# Minibinder variants against WrbA from Desulfocapsaceae

A proline in a helix marked the middle of this site on the multimeric flavodoxin WrbA from Desulfocapsaceae. Acidic side chains lay around it, and a loop bearing leucine and valine ran along one side. The binder was a 63-residue miniprotein.

Target sequence: MKILVILGSPRKNGNSESVARLVADQLQQNLGASVDVIRLARHRIAPCIACGGCAKTGLCVIEDDMGELYPVIDTADIILLASPTYFYGLSAQTKEFIDRIQARWSRKYLLGIRLREQDRRRGYLICTAATQGKRLFDGSILVAKSFFDAIDVGYGGELLIRGVDEKGAVQTRPGEVQRASDFARQITEDFRS

Starting binder: GRYRDVYFVFYDRKKKKFYKFLVRFRRSSYSASSIIRAYRRLKRRYFGRDARYVRGFAIVVRR

The two are predicted to dock like this:
Amino acid sequence: MKILVILGSPRKNGNSESVARLVADQLQQNLGASVDVIRLARHRIAPCIACGGCAKTGLCVIEDDMGELYPVIDTADIILLASPTYFYGLSAQTKEFIDRIQARWSRKYLLGIRLREQDRRRGYLICTAATQGKRLFDGSILVAKSFFDAIDVGYGGELLIRGVDEKGAVQTRPGEVQRASDFARQITEDFRS
Amino acid sequence: GRYRDVYFVFYDRKKKKFYKFLVRFRRSSYSASSIIRAYRRLKRRYFGRDARYVRGFAIVVRR
Repeated sequence: MKILVILGSPRKNGNSESVARLVADQLQQNLGASVDVIRLARHRIAPCIACGGCAKTGLCVIEDDMGELYPVIDTADIILLASPTYFYGLSAQTKEFIDRIQARWSRKYLLGIRLREQDRRRGYLICTAATQGKRLFDGSILVAKSFFDAIDVGYGGELLIRGVDEKGAVQTRPGEVQRASDFARQITEDFRS
Repeated sequence: GRYRDVYFVFYDRKKKKFYKFLVRFRRSSYSASSIIRAYRRLKRRYFGRDARYVRGFAIVVRR
């Protein structure tokens, strides 16, 4: 079983990364799974150029680091998408990566191609925000659901953490650490049955 | 088992043809880095200079 953690934060060791690693570490222990981490900011990923080149093949024509990430996504069983909240949305790095999933949308919806006969794969969103607003995550949830749908991965839910700004803030919040543990337990139960 | 089998499927945009390669991974070395290395090795080995026309995806084999 393989867990893929996709880190959308432009900074290392931020709160969204810290939460994602807490969840992934618990999943690794509970499921005996391997954990792979992809930091999007370290990859050269050009935005989608709306060229339509993927419509007939389900494959993007742009040659950059995204090309190698498609097989990594295809082979993962559990996908954790983690991002800070910037302007009520996912980070720019995360959104650039997601827009390149147009090729997978084309594969699924224009070509009707499914990569797995039985798909127990689940995707989860992890978001942090510095403030306490009620609608902070509405846009990010919609984008995440669309992303997982396009890669033909079932959406399993989200973990949304408010009021954390400086690095390490989440670790000083026992209630938020407990929420991360509870989320990991829920995910574990989805795959033990 | 001890292994995870993966088909790497490549489309050559120049020849307009699909190619499929089976790679067997030991579960102990089944990682993103090993998948990327296999992807790069297959492209270089079987397509050479035509690798720039090649795009691919992976299929996990269930048993």

All structures and effects on binding here were computed, so they are plausible estimates rather than measurements.

The binder's helix lay against the target's helix, with binder I35 and Y39 on target P71. The binder's third strand ran from target L59 and V61 past P71 to T75. Each variant was made from the parent, meaning the best design up to that point, and compared with it.

## 1. I35F+R52K+R55D

This variant ranked far worse than the parent and could not be placed reliably on the target. Binder I35 had packed on target P71 and T75, while R52 only grazed E63. Binder R55, in the third strand, had lain against target L59, V61 and E63 and hydrogen-bonded to the backbone of C60 and V61. Aspartate cannot donate those bonds and may have been repelled by E63, but the bulkier F35 could also have contributed.

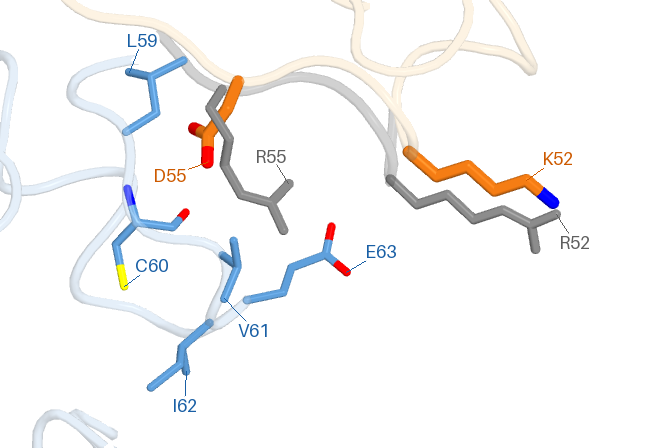
Binder R55D and R52K near target L59, C60, V61 and E63, with old side chains gray, new ones orange and target residues blue. These views use one predicted model apiece and draw its polar contacts as dashes; the text counts only contacts that most of the models share.

## 2. G56L+F57K+V60W

Predicted affinity decreased sharply, and no dependable pose emerged. All three positions were in the binder's third strand, where G56 brushed target L59 and R104, F57 packed on L59 and L115, and V60 packed on T75 and R116. Lysine put a charge between leucines and the other replacements added bulk, so any of them might have disturbed the fit.

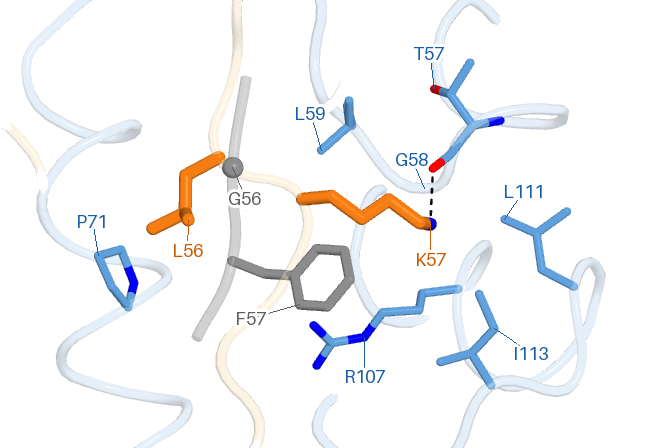
Binder F57K and G56L near target L59, P71 and R107.

## 3. F18Y

With F18Y, the binder was predicted to bind more tightly. F18, in the second strand, had made no consistent target contact, whereas tyrosine just reached target T57. A hydroxyl may suit this polar edge, although so light a touch hardly explained the gain. The variant became the parent.

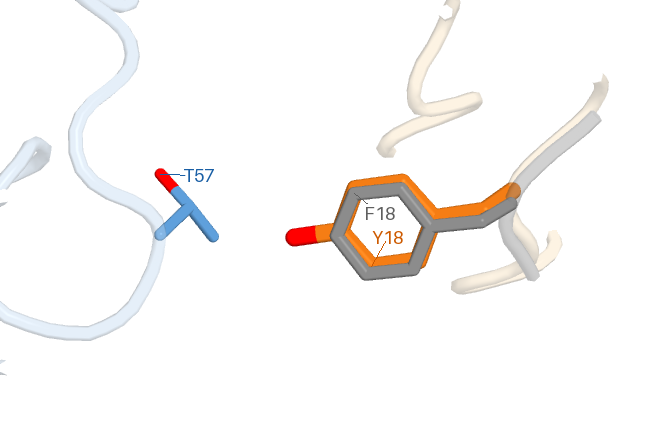
Binder F18Y beside target T57.

## 4. A32R+I35L

The pair ranked far worse, leaving the binding mode uncertain. In the binder's helix, A32 had packed on target D36 and V72, and its backbone hydrogen-bonded to D36. Binder I35 had covered target P71, V72 and T75. Arginine might complement D36 in charge, but it probably needed more room than was available. The different branching of leucine was not tested separately.

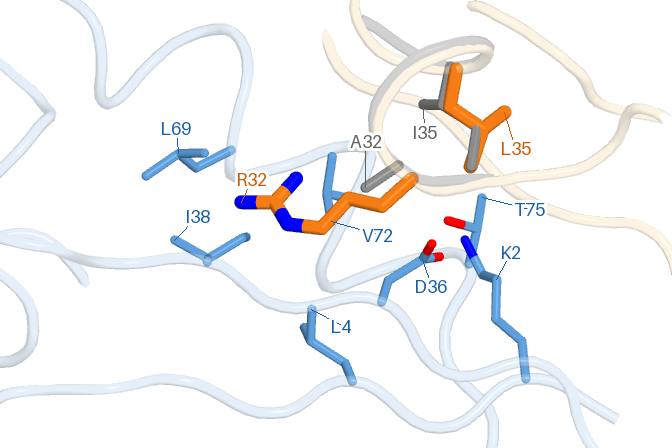
Binder A32R+I35L laid onto the parent's pose, near target D36, V72 and T75.

## 5. A58I

A58I alone was predicted to bind much more weakly, with no convincing placement on the target. Binder A58 had rested on target P71 while its backbone hydrogen-bonded to D74. That bond required the third strand to come close, and the branched isoleucine probably held it away.

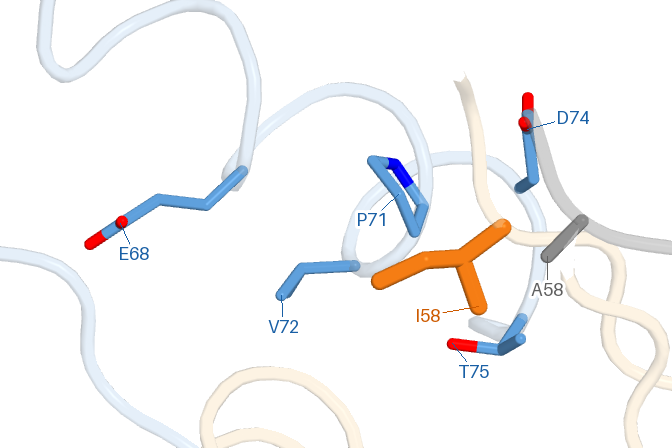
Binder A58I laid onto the parent's pose, near target P71, D74 and T75.

## 6. A32E

A large decrease in predicted affinity followed A32E, and the pose became unreliable. Glutamate added a negative charge where alanine had fitted against target D36 and V72, so repulsion from D36 was plausible. Since the variant with arginine here had also fared poorly, limited space was the simplest shared explanation.

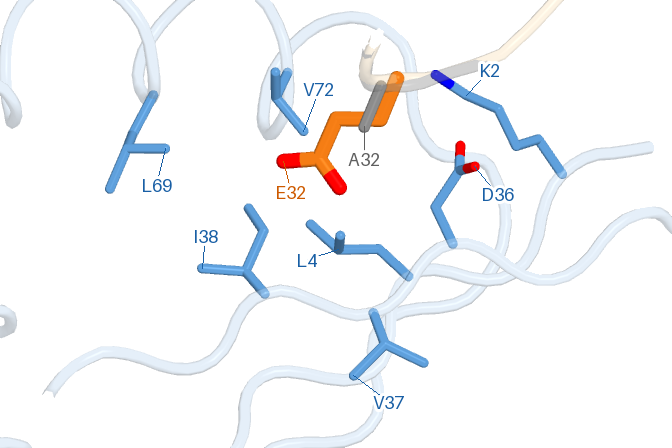
Binder A32E laid onto the parent's pose, near target D36, I38 and V72.

## 7. Y39Q

The variant ranked far below the parent and had no well-defined binding mode. From the binder's helix, Y39 had spread over target G67, E68 and P71. Glycine leaves the helix backbone exposed and proline offers a nonpolar ring, both good partners for a flat aromatic side chain. The narrower, more polar glutamine presumably could not cover that surface.

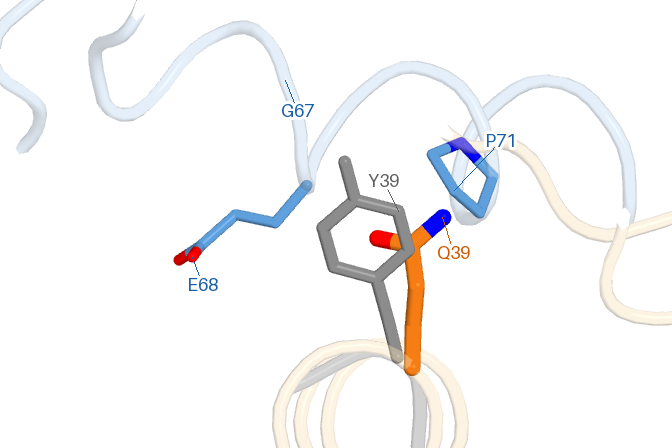
Binder Y39Q laid onto the parent's pose, near target G67, E68 and P71.

## 8. Y30F+R55D+V61R

These replacements were predicted to weaken binding greatly. Binder F30 still packed on target K2 and gained a backbone hydrogen bond to it, but touched T75 without tyrosine's hydrogen bond. Binder D55 only skimmed target L59 and C60, giving up arginine's packing and hydrogen bonds along that loop. Binder position 61 made no consistent contact before or after. Elsewhere, binder F57 left target L115, and binder R62 lost a salt bridge to target D77. The retreat from the loop was a likely contributor.

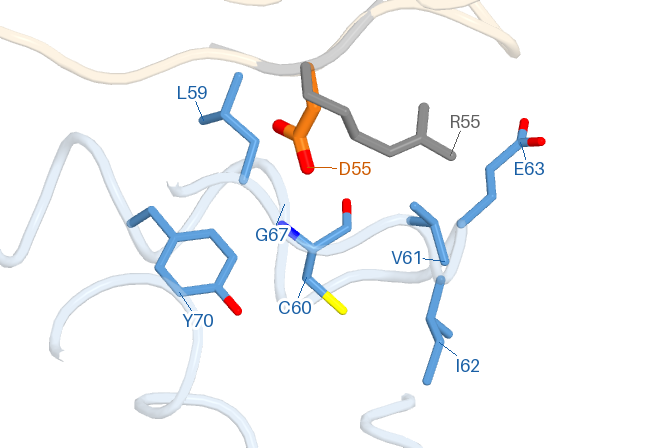
Binder R55D beside target L59, C60, V61 and E63.

## 9. S31N+R55I+V60Y

Predicted affinity fell steeply, and the binder found no trustworthy pose. Binder S31 had only brushed target K2 and D36, while V60 packed on T75. Isoleucine at binder position 55 offered no polar group to the target's loop backbone or E63, and tyrosine may have crowded T75. These effects could not be separated.

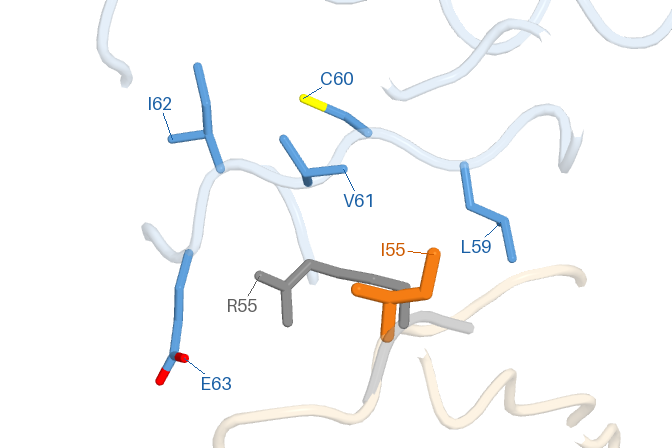
Binder R55I laid onto the parent's pose, near target L59, C60, V61 and E63.

## 10. R40Q

R40Q ranked far worse, and its position on the target was unresolved. In the parent's helix, R40 had formed a salt bridge with target E68. Glutamine can hydrogen-bond but is shorter and neutral, which suggested that the charge or reach of arginine mattered beside this glutamate.

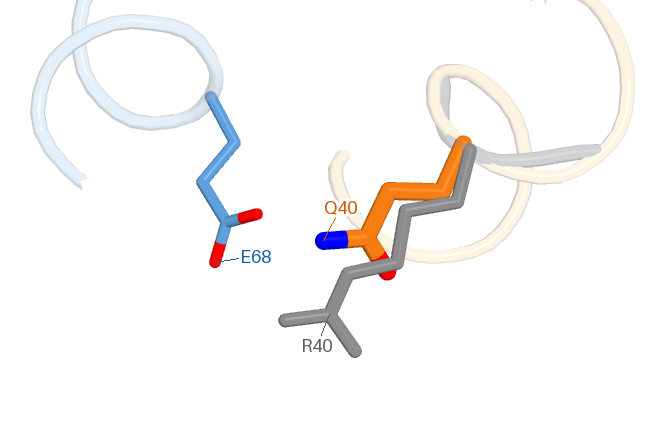
Binder R40Q laid onto the parent's pose, opposite target E68.

## 11. V6S+R40K

This pair was predicted to bind far more weakly, again without a reliable pose. Lysine kept the positive charge facing target E68 but lacked arginine's ability to make paired hydrogen bonds with a carboxylate. Binder V6 had scarcely reached target T75, though serine might have destabilized the first strand. Lysine's own effect therefore remained open.

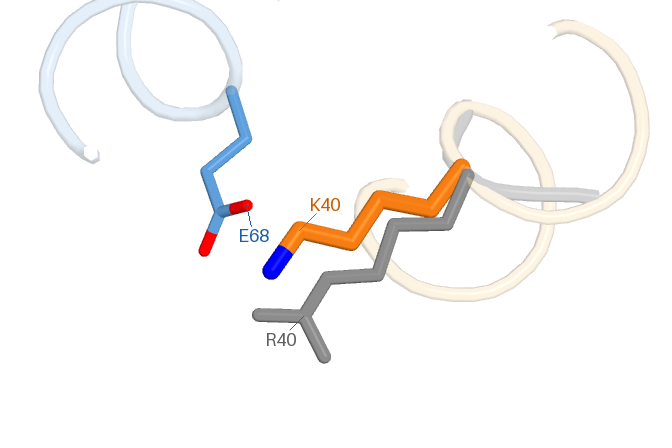
Binder R40K laid onto the parent's pose, opposite target E68.

## 12. Y30V+R55K+A58K

The combination ranked much worse and could not be positioned with confidence. Binder Y30 had packed on target K2 and hydrogen-bonded to the backbone of T75, a bond that valine's side chain cannot make. Binder K55 preserved the charge near target E63. Binder K58 put a long side chain where alanine met target P71, so crowding was plausible, as with A58I.

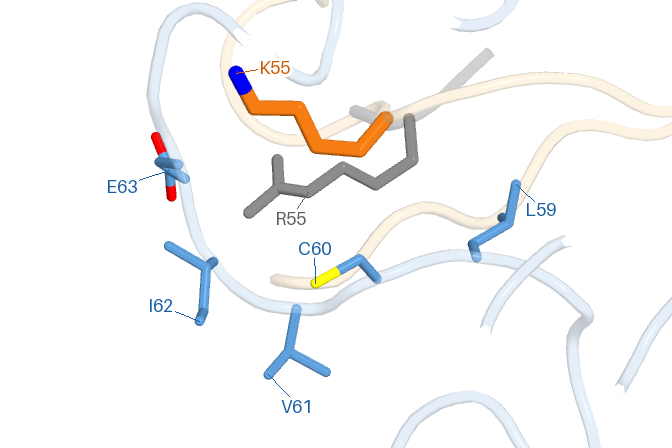
Binder R55K beside target L59, C60, V61 and E63.

## 13. Y30F+R55D

Predicted affinity decreased greatly with this pair. Binder F30 packed on target K2 and T75 without tyrosine's hydrogen bond, and binder D55 retained only packing on L59. Binder R13, Y39 and R62 lost contacts with target V61, G67 and D77, respectively. New contacts from binder R4 to target D77, R40 to E68 and F57 to I113 apparently did not compensate. V61R was thus not needed for a large loss like that of variant 8, although Y30F and R55D remained confounded.

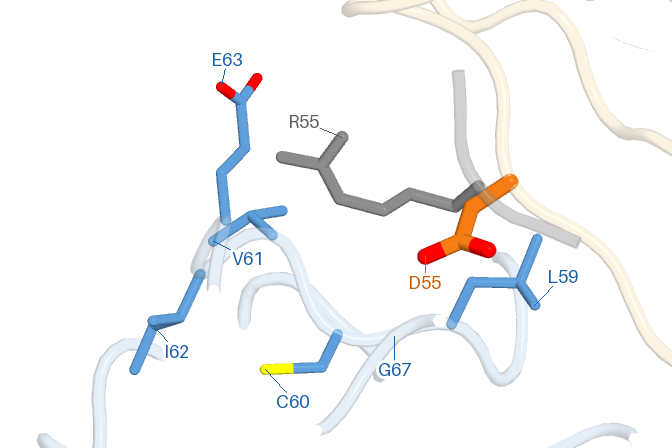
Binder R55D near target L59, V61, E63 and G67.

## 14. R4Q+S29D+Y53N

Together, these replacements increased predicted affinity. Binder position 4 lay in the first strand and positions 29 and 53 in loops, and none held a steady target contact before or after. Contacts did not explain the result, though an effect on the fold or on the binder's high positive charge was possible. All three were carried into the new parent alongside F18Y.

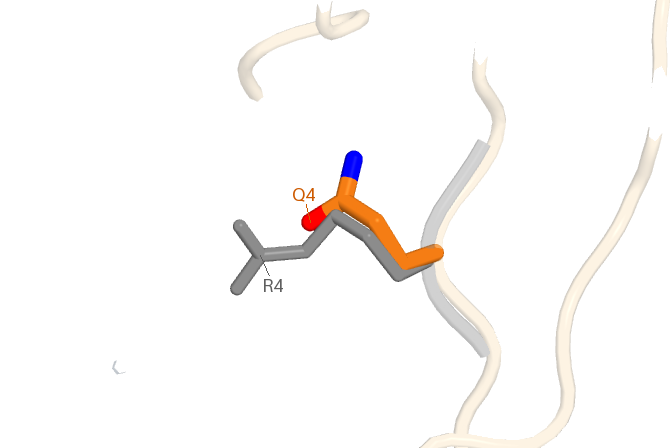
Binder R4Q, with no target residue close enough to be drawn.

## 15. V54Y+I59W

The variant was predicted to bind much more weakly than the parent. Both replacements enlarged third-strand residues without finding new partners: binder Y54 still only grazed target E63, and W59 packed on L115 as isoleucine had. Binder R13 lost target V61, while binder Y18 and Y30 gained hydrogen bonds to T57 and K2, and V60 gained packing on R116. These shifts did not account for so large a decrease.

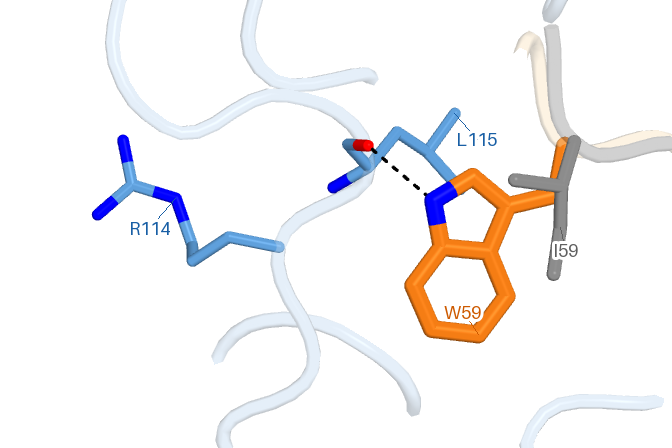
Binder I59W beside target R114 and L115.

## 16. R55E+G56D

This pair ranked far worse and yielded no credible pose. In this parent, binder R55 formed a salt bridge with target E63 in addition to its loop contacts, and G56 lightly touched L59, G67, Y70 and P71. The replacements set two carboxylates near an already acidic surface and added bulk at the glycine. Repulsion, crowding or both may have been responsible.

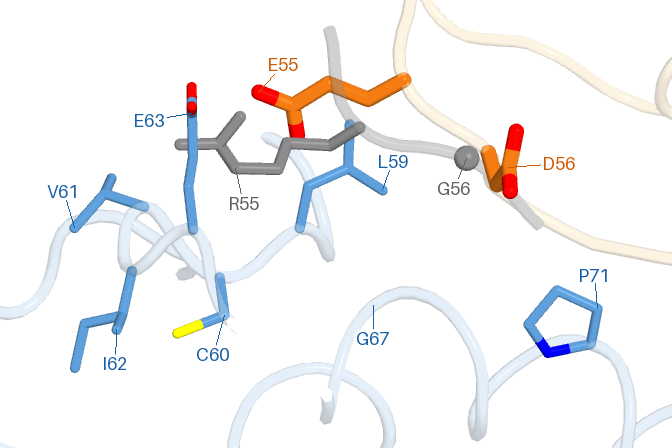
Binder R55E+G56D near target L59, E63, G67 and P71.

## 17. F57L+R62H

Predicted affinity was essentially unchanged. Binder L57 packed on target L59 and R107, whereas phenylalanine had packed on L115. Binder H62 exchanged arginine's salt bridge with target D119 for a hydrogen bond and packing. Binder V60 gained target R116, while binder I35 and I59 lost V72 and L115. The gains and losses seemed to balance, and the parent was retained.

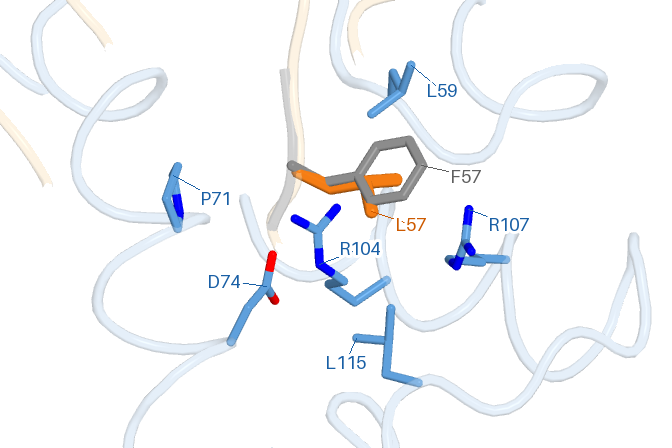
Binder F57L among target L59, R107 and L115.

## 18. K15R+R55Q

The variant ranked better than the parent, and both replacements were kept. Binder loop position 15 had no consistent target contact with either side chain. Binder Q55 packed on target L59 and C60 and hydrogen-bonded to E63, replacing arginine's salt bridge, backbone hydrogen bonds and contact with V61. Binder Y30 gained a backbone hydrogen bond to target K2, while I35 and I59 lost V72 and L115. A neutral hydrogen-bond donor evidently could serve at position 55, although neither replacement was tested alone.

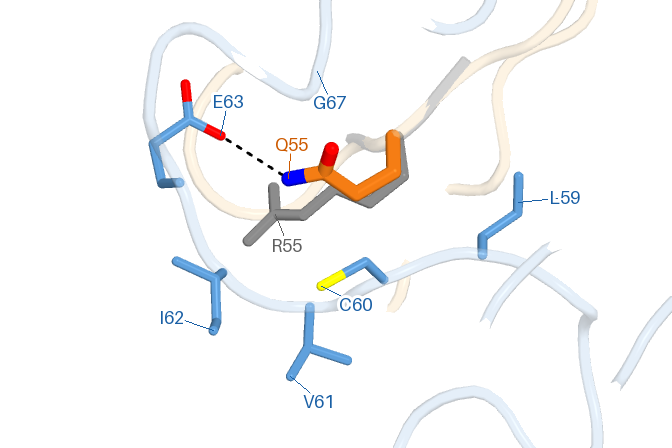
Binder R55Q beside target L59, C60 and E63.

## Final design and what the target favored

The best design was variant 18, carrying R4Q+K15R+F18Y+S29D+Y53N+R55Q. It ranked far better than the start, and its predicted interface was confident.

Final binder: GRYQDVYFVFYDRKRKKYYKFLVRFRRSDYSASSIIRAYRRLKRRYFGRDARNVQGFAIVVRR

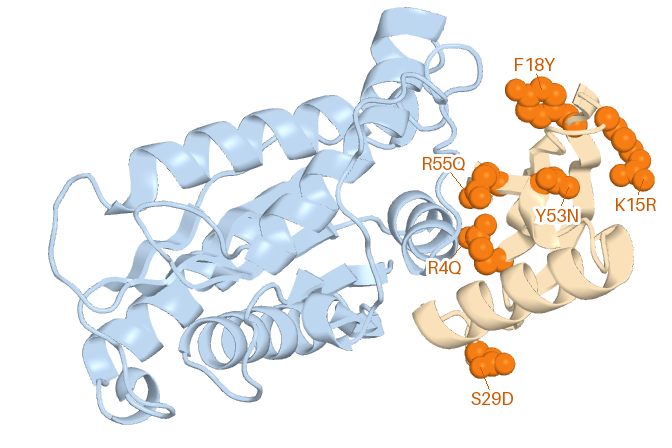
The final complex, with the target pale blue, the binder pale orange and side chains that differ from the start shown as orange spheres.

The predictions favored a close fit around target P71. Binder A32 and A58 were best left small, with their backbones bonded to target D36 and D74. Aromatic Y39 was preferred over glutamine on target G67, E68 and P71, and R40 over glutamine opposite E68. Binder I35 and I36 supplied nonpolar packing along the same target helix, although I36 was never varied.

Along the target's loop, the better-ranked designs had glutamine or arginine at binder position 55, able both to pack on L59 and to donate hydrogen bonds nearby. Phenylalanine or leucine appeared acceptable at position 57. Binder Y11 and R13 also packed on this loop, and tyrosine was favored at position 18. Elsewhere, binder Y30 met target K2, V60 packed on T75 and R116, and K43 and R62 formed salt bridges with E63 and D119.

The predictions argued against larger side chains at binder positions 32 and 58, and against losing the ring at 39 or the arginine at 40. Acidic residues at 55 and added bulk elsewhere in the third strand also accompanied large decreases in predicted affinity, but that evidence came only from combined replacements.